Substitutions in a nanobody against gamma-glutamylcyclotransferase

The target is gamma-glutamylcyclotransferase from Aliidongia: MTTPRRYFAYGSNIVARQMTHRCPAARAVGHARLDGWRFRIMTRGFATIVPDPAAHVLGVVWALTPDCETALDRYEGVARSLYLKHEIPVEGFDTLVYVASDEAPGAPKPGYLEAIIAAAVERAFAPDYVAAELLPWLAR

The starting nanobody, numbered sequentially along its chain: QVQLQESGGGLVQAGGSLRLSCAASGNIDSDWLMGWYRQAPGKEREFVAGILRRRIYYADSVKGRFTISRDNAKNTVYLQMNSLKPEDTAVYYCAAFSFGEYRSYWGQGTQVTVSS

The predicted pose of the binder on its target:
């Protein structure tokens, strides 16, 4: 019997409509906190996370089918090493996380970060997280 | 189309107060996030404060000193700045974020200078 794959989303895949489009069989498990990482917009204008012992990332945990993981691997450009697959403990469970191979900071693609922030607000992510970790990137 | 116009900037001594205003024109939904950013000379633009309905957001550097508020009838957002410090010297920009359209709008900025 196959156990669903846990996946932690911190970027565009916290947007429910977008995640449903990409992975119709994925189920939201809940919100979670990933300690020791910090949100960043990387040089290509998309979200990533970078190691930072003083920070944390808020996101959504999804349960994936194998077909969902394959579709996400394509969207994340895993075959071209645009994002790399990590297995990271999230609230005590080994969890798939996509991390960009490029860590350098950049400006967000038009509309991209706005969608992430709108979803974070709708999901009632802590106001201090939104203010400290997301809103600053709108100025780039 | 939305246009934002800041006012209320100027020169003030350390410890003083200023109130910035941002008048918005165009079709602003009450569900837009309105906010303030600032840019000091030689530094990147940084977030200061934001308001969405009753949710209020502050940068750590201004908590307890600055207050954001909104008058929906006047389509205006305010930034009350108290206990001003020289490091608050910057151009202050009003911003509006339409999360339904996934778009952001910016004002031209107003200069705030805090003398020691």
């Amino acid at each position: 019997m196959t156990t669903p794959r846990r996946y932690f989303a911190y970027g565009s895949n916290i947007v429910a409509r977008q995640m449903t489009h990409r992975c119709p069989a994925a189920r939201a498990v809940g919100h979670a906190r990933l300690d020791g990482w910090r949100f960043r917009i990387m040089t290509r204008g998309f979200a990533t996370i970078v190691p930072d012992p003083a920070a944390h990332v808020l996101g959504v945990v999804w349960a994936l089918t194998p077909d969902c993981e394959t579709a996400l691997d394509r969207y994340e450009g895993v075959a071209r090493s645009l994002y790399l697959k990590h297995e990271i403990p999230v609230e005590g469970f080994d969890t798939l996380v996509y991390v960009a191979s490029d860590e350098a900071p950049g400006a967000p693609k038009p509309g991209y970060l706005e969608a992430i922030i709108a979803a974070a607000v709708e999901r009632a992510f802590a106001p201090d997280y939104v203010a400290a970790e997301l809103l600053p990137w709108l100025a780039r | 189309q939305v246009q934002l116009q800041e006012s209320g900037g100027g020169l003030v001594q350390a410890g003083g107060s200023l109130r910035l205003s941002c008048a918005a024109s165009g079709n602003i939904d009450s569900d837009w996030l309105m906010g303030w950013y600032r840019q000091a000379p030689g530094k990147e633009r940084e977030f200061v404060a934001g308001i969405l309905r009753r949710r209020i957001y502050y940068a750590d550097s201004v908590k307890g000193r600055f207050t954001i508020s909104r008058d929906n009838a006047k389509n205006t957002v305010y930034l009350q700045m108290n206990s001003l410090k020289p490091e608050d010297t910057a151009v202050y920009y009003c911003a509006a974020f339409s999360f339904g359209e996934y778009r952001s709008y910016w004002g031209q900025g107003t200069q705030v200078t805090v003398s020691s």

All structures and binding effects here are computational predictions, with no experimental measurement behind them.

The first variant combines Phe97Arg and Phe99Leu in the nanobody's CDR3 and is predicted to be tolerated, with binding about unchanged. Arg97 keeps the contact with target Leu138 and adds a hydrogen bond to its backbone, while Leu99 retains target Glu114 and Ala118 but loses Ile117. Gain and loss may cancel. The starting sequence remains the working design.

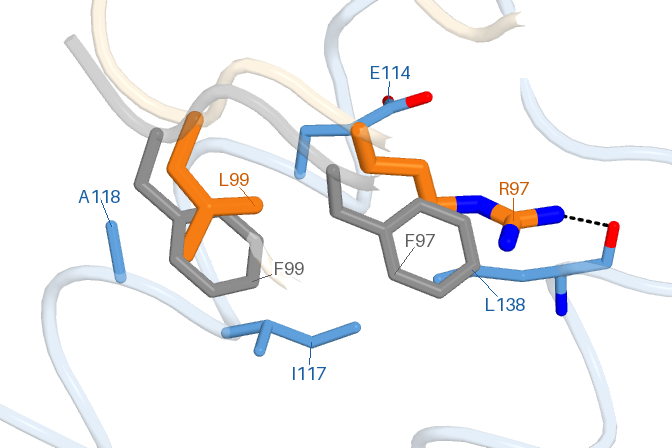
Phe97Arg and Phe99Leu near target Glu114, Ile117, Ala118 and Leu138, with old side chains gray, new ones orange and target residues blue. In every panel, a dashed line is a polar contact in that particular model; the text goes by what most predictions agree on, which may be fewer bonds.

With Tyr58Phe in CDR2 and Ser104Ala in CDR3, computed binding goes down. Either ring at 58 only grazes target Ala131. The likelier cause is Ala104, which lacks serine's hydroxyl and loses the hydrogen bond to target Glu114. Neither substitution is kept.

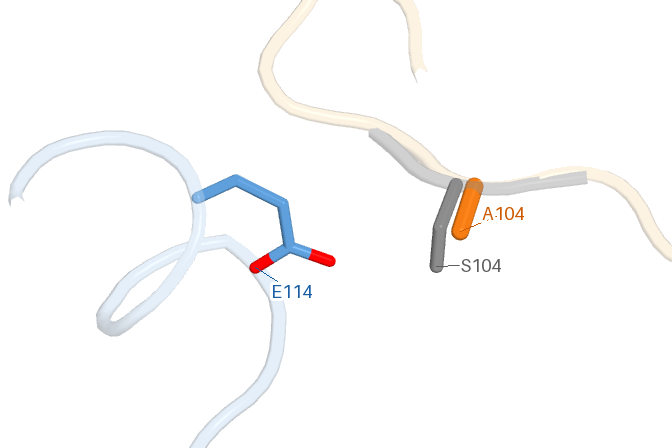
Ser104Ala beside target Glu114.

Tyr57Lys in CDR2, paired with Phe99Tyr, scores far below the working design and is dropped. Tyr57 lies against a nonpolar patch formed by target Pro127, Val130, Ala131 and Leu135, which a charged lysine would probably suit poorly. However, the variant cannot be placed reliably on the target, so its contacts are unknown and Tyr99 may share the blame.

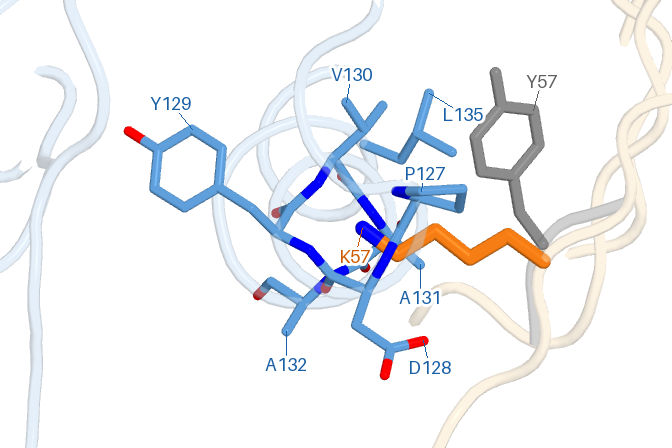
Tyr57Lys laid onto the earlier design's pose, near target Pro127, Val130, Ala131 and Leu135.

Leu52Tyr and Tyr57Trp, both in CDR2, are together predicted to be severely damaging. Both enlarge side chains that already meet the target, Leu52 at Val121 and Tyr57 at its nonpolar patch. Crowding is plausible, though no dependable binding arrangement emerges to confirm it. The working design stays as it is.

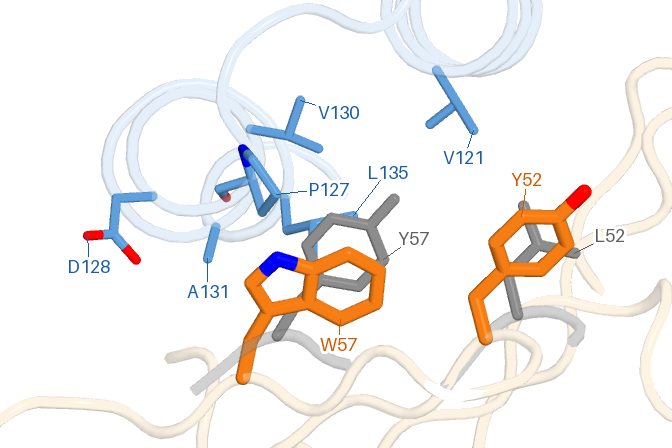
Leu52Tyr and Tyr57Trp with target Val121, Pro127, Val130, Ala131 and Leu135.

The CDR2 pair Arg55Thr and Ile56Leu comes out ahead in the prediction. Arg55 touches target Val121 and hydrogen-bonds to its backbone, whereas the shorter Thr55 rests on target Pro127. Nanobody Leu33 also gains contact with target Leu135. Residue 56 remains marginal, so the nonpolar fit of Thr55 may matter more, although it is not tested alone. Both substitutions enter the working design.

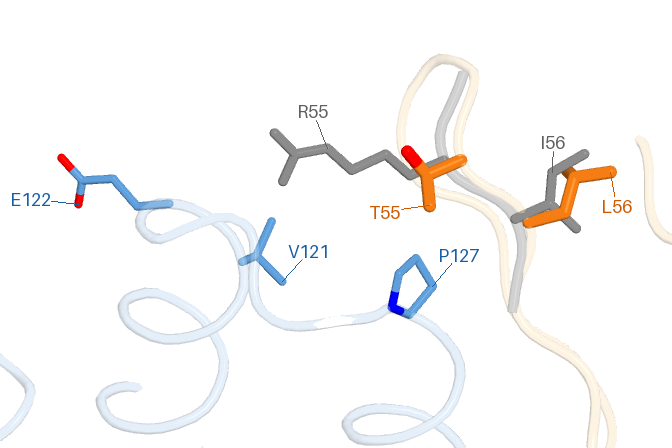
Arg55Thr and Ile56Leu with target Val121, Glu122 and Pro127.

A variant with Thr55Phe and Ser104Ala is predicted to bind far more weakly and is discarded. Phe55 loses target Pro127, and Ala104 again gives up the hydrogen bond to target Glu114. Nanobody Leu33, Tyr102 and Trp106 also lose their respective contacts with target Leu135, Glu114 and Leu138, suggesting that the disturbance spreads across the interface.

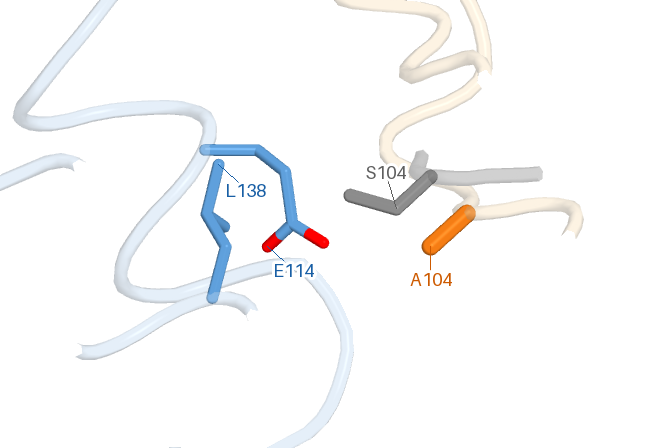
Ser104Ala with target Glu114 and Leu138.

Leu52Ala, together with Tyr102Arg in CDR3, leaves computed binding about level. Ala52 no longer reaches target Val121, and Arg102 keeps tyrosine's contacts with target Gly111 and Ala115 but not Glu114. The lost contacts appear dispensable, but with no gain the pair is not adopted.

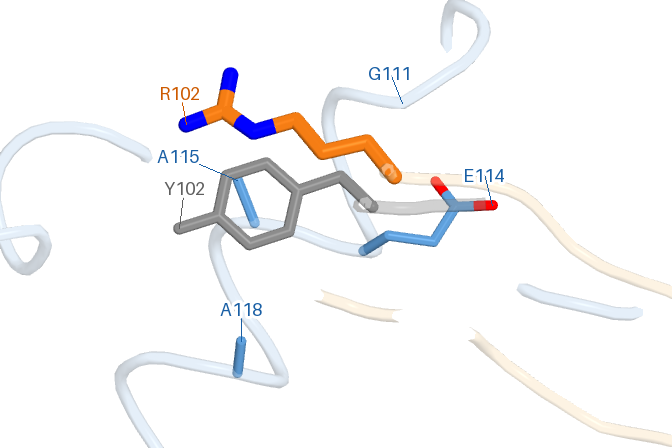
Tyr102Arg with target Gly111, Glu114, Ala115 and Ala118.

Tyr102Asp and Arg103Lys are predicted to be tolerated. The short Asp102 retains only target Gly111, and Lys103 loses arginine's glancing contact with target Glu114. Since position 102 accepts either charge, it probably contributes little through electrostatics. The working design is unchanged.

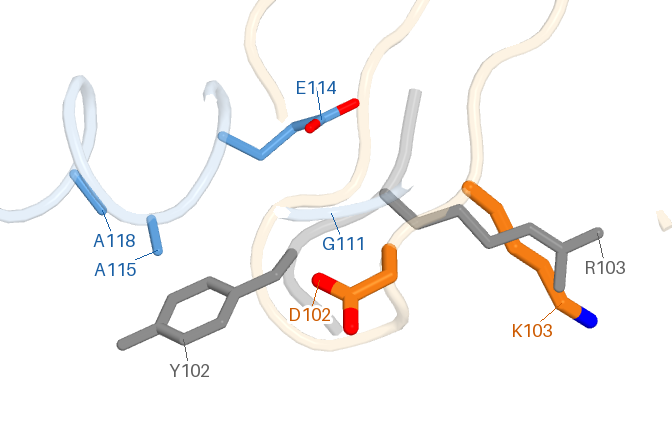
Tyr102Asp and Arg103Lys with target Gly111, Glu114, Ala115 and Ala118.

Combining Phe97Asp with Tyr102Met sends computed binding sharply down. Phe97 has no stable target contact in the current working design, but Asp97 brings a negative charge close to the likewise negative target Glu114. Met102 only brushes target Gly111. Given the tolerance already seen at 102, repulsion from Asp97 is the likelier explanation. Neither is carried forward.

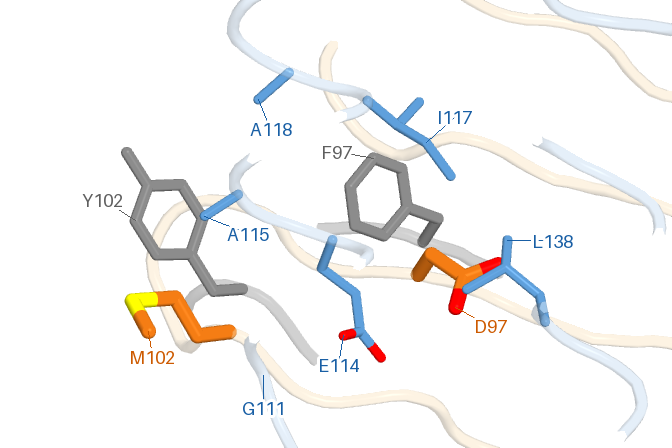
Phe97Asp and Tyr102Met with target Gly111, Glu114, Ala115 and Leu138.

Leu33Val in CDR1 and Tyr57Leu come out far behind in the prediction and are set aside. Val33 still meets target Leu135, but Leu57 covers only Pro127 and Ala131 of the target patch, leaving Val130 and Leu135. In the nanobody framework, Phe47 loses target Ala131 and Lys63 loses its salt bridge to target Asp128. New contacts from nanobody Leu52 and Arg53 do not compensate, suggesting that the tyrosine ring helps seat this whole region.

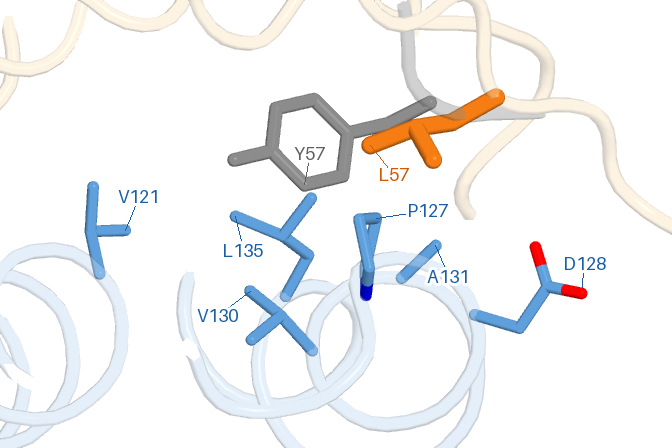
Tyr57Leu with target Pro127, Asp128, Val130, Ala131 and Leu135.

Leu52Asn with Phe99Leu is predicted to be advantageous. Asn52 largely withdraws from target Val121, while Leu99 reaches both Val121 and Ala118, where Phe99 touches only Ala118. Phe99Leu brought no net gain alongside Phe97Arg, so the benefit may depend on Asn52 or the earlier CDR2 substitutions, perhaps by letting CDR3 take over the valine. Both join the working design.

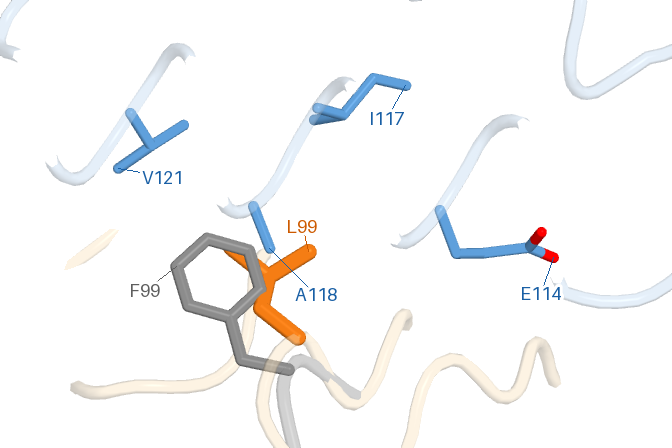
Phe99Leu with target Glu114, Ile117, Ala118 and Val121.

The variant carrying Tyr58Leu and Tyr102Phe scores about level with the working design and is not retained. Leu58, like tyrosine, only skims target Ala131. Phe102 preserves the contacts with target Gly111, Glu114, Ala115 and Ala118, so the hydroxyl at 102 seems unnecessary.

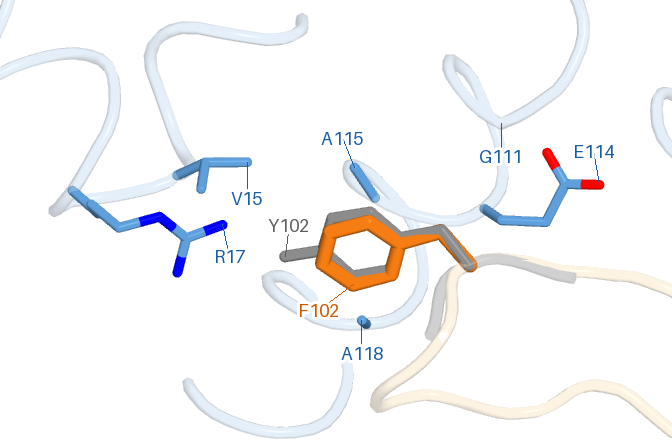
Tyr102Phe with target Gly111, Glu114, Ala115 and Ala118.

With Phe97Ile and Ser104Thr, the nanobody is predicted to bind more tightly. Ile97 lies against target Leu138, as Phe97 does at this stage. Thr104 keeps the hydrogen bond to target Glu114 and adds a backbone hydrogen bond to the same residue. Threonine's branched side chain may steady the loop while preserving the hydroxyl, although Ile97 could also contribute. Both are carried forward.

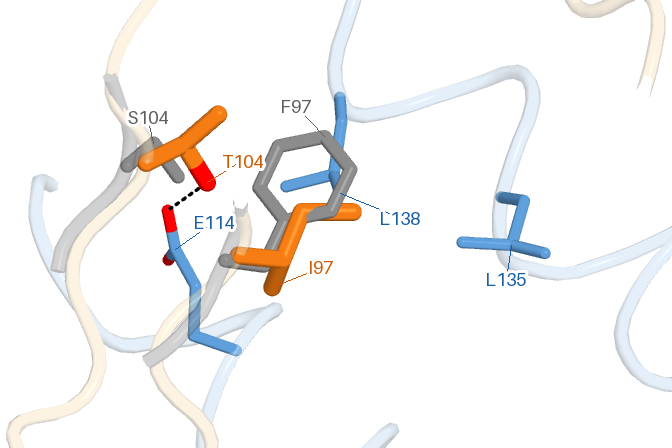
Phe97Ile and Ser104Thr with target Glu114, Leu135 and Leu138.

Trp32Phe in CDR1 and Arg54Ser in CDR2 make little difference to computed binding. Neither position engages the target consistently before or after substitution, which probably explains the tolerance. The working design keeps Trp32 and Arg54.

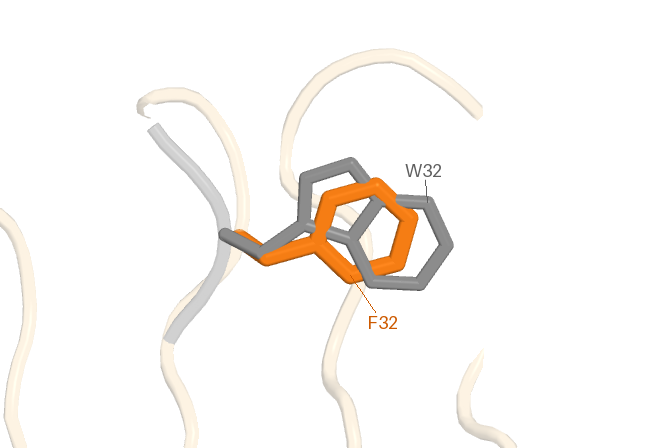
Trp32Phe, with no target residue close enough to be drawn.

Tyr102Val and Thr104Ile score far below the working design and are rejected. The variant has no trustworthy placement on the target, so its contacts cannot be read. Isoleucine lacks the hydroxyl that threonine offers target Glu114, which fits both Ser104Ala results, though losing the ring at 102 may add to the cost.

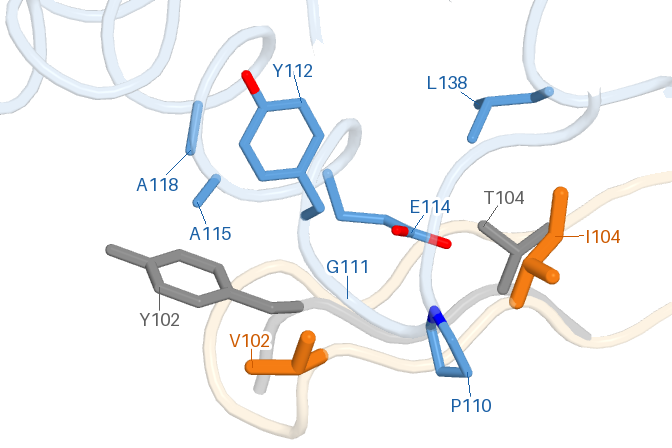
Tyr102Val and Thr104Ile laid onto the earlier design's pose, near target Gly111, Glu114, Ala115 and Ala118.

The best design overall carries Leu52Asn, Arg55Thr, Ile56Leu, Phe97Ile, Phe99Leu and Ser104Thr. It comes out far ahead of the starting nanobody in the prediction, with a confidently modelled interface.

Its sequence is: QVQLQESGGGLVQAGGSLRLSCAASGNIDSDWLMGWYRQAPGKEREFVAGINRRTLYYADSVKGRFTISRDNAKNTVYLQMNSLKPEDTAVYYCAAISLGEYRTYWGQGTQVTVSS

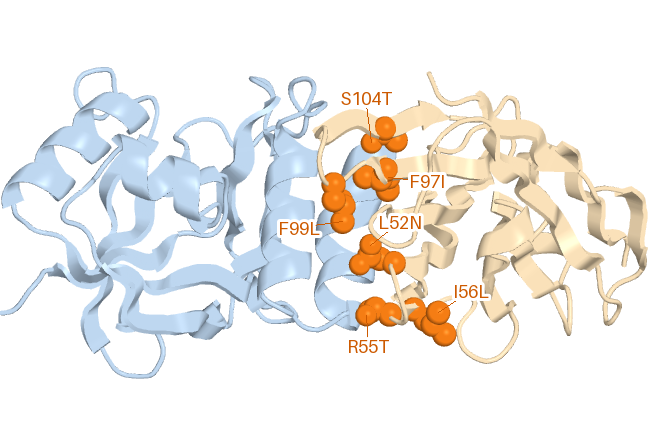
The final complex, with the target pale blue, the nanobody pale orange and side chains that differ from the start as orange spheres.

Against this target, the predictions favor close-fitting nonpolar contacts supported by specific polar ones. In the nanobody, they favor tyrosine at 57 across target Pro127, Val130, Ala131 and Leu135, and a small hydroxyl-bearing residue at 104 facing target Glu114. They also favor threonine at 55 on target Pro127, isoleucine at 97 on Leu138 and leucine at 99 on Ala118 and Val121. Because substitutions come in pairs, these individual preferences are inferences.

The unaltered framework carries much of the remaining interface. Nanobody Tyr37, Arg45, Phe47 and Trp106 together cover target Ala131, Leu135, Pro136 and Ala139, while nanobody Glu44 and Lys63 form salt bridges with target Arg140 and Asp128, respectively.

Nanobody positions 32, 54, 58, 102 and 103 appear more forgiving, and 52 accepts small side chains. The predictions argue against replacing Tyr57, removing the hydroxyl at 104, placing a negative charge at 97 near target Glu114 and, less certainly, putting bulky rings at 52 or 55.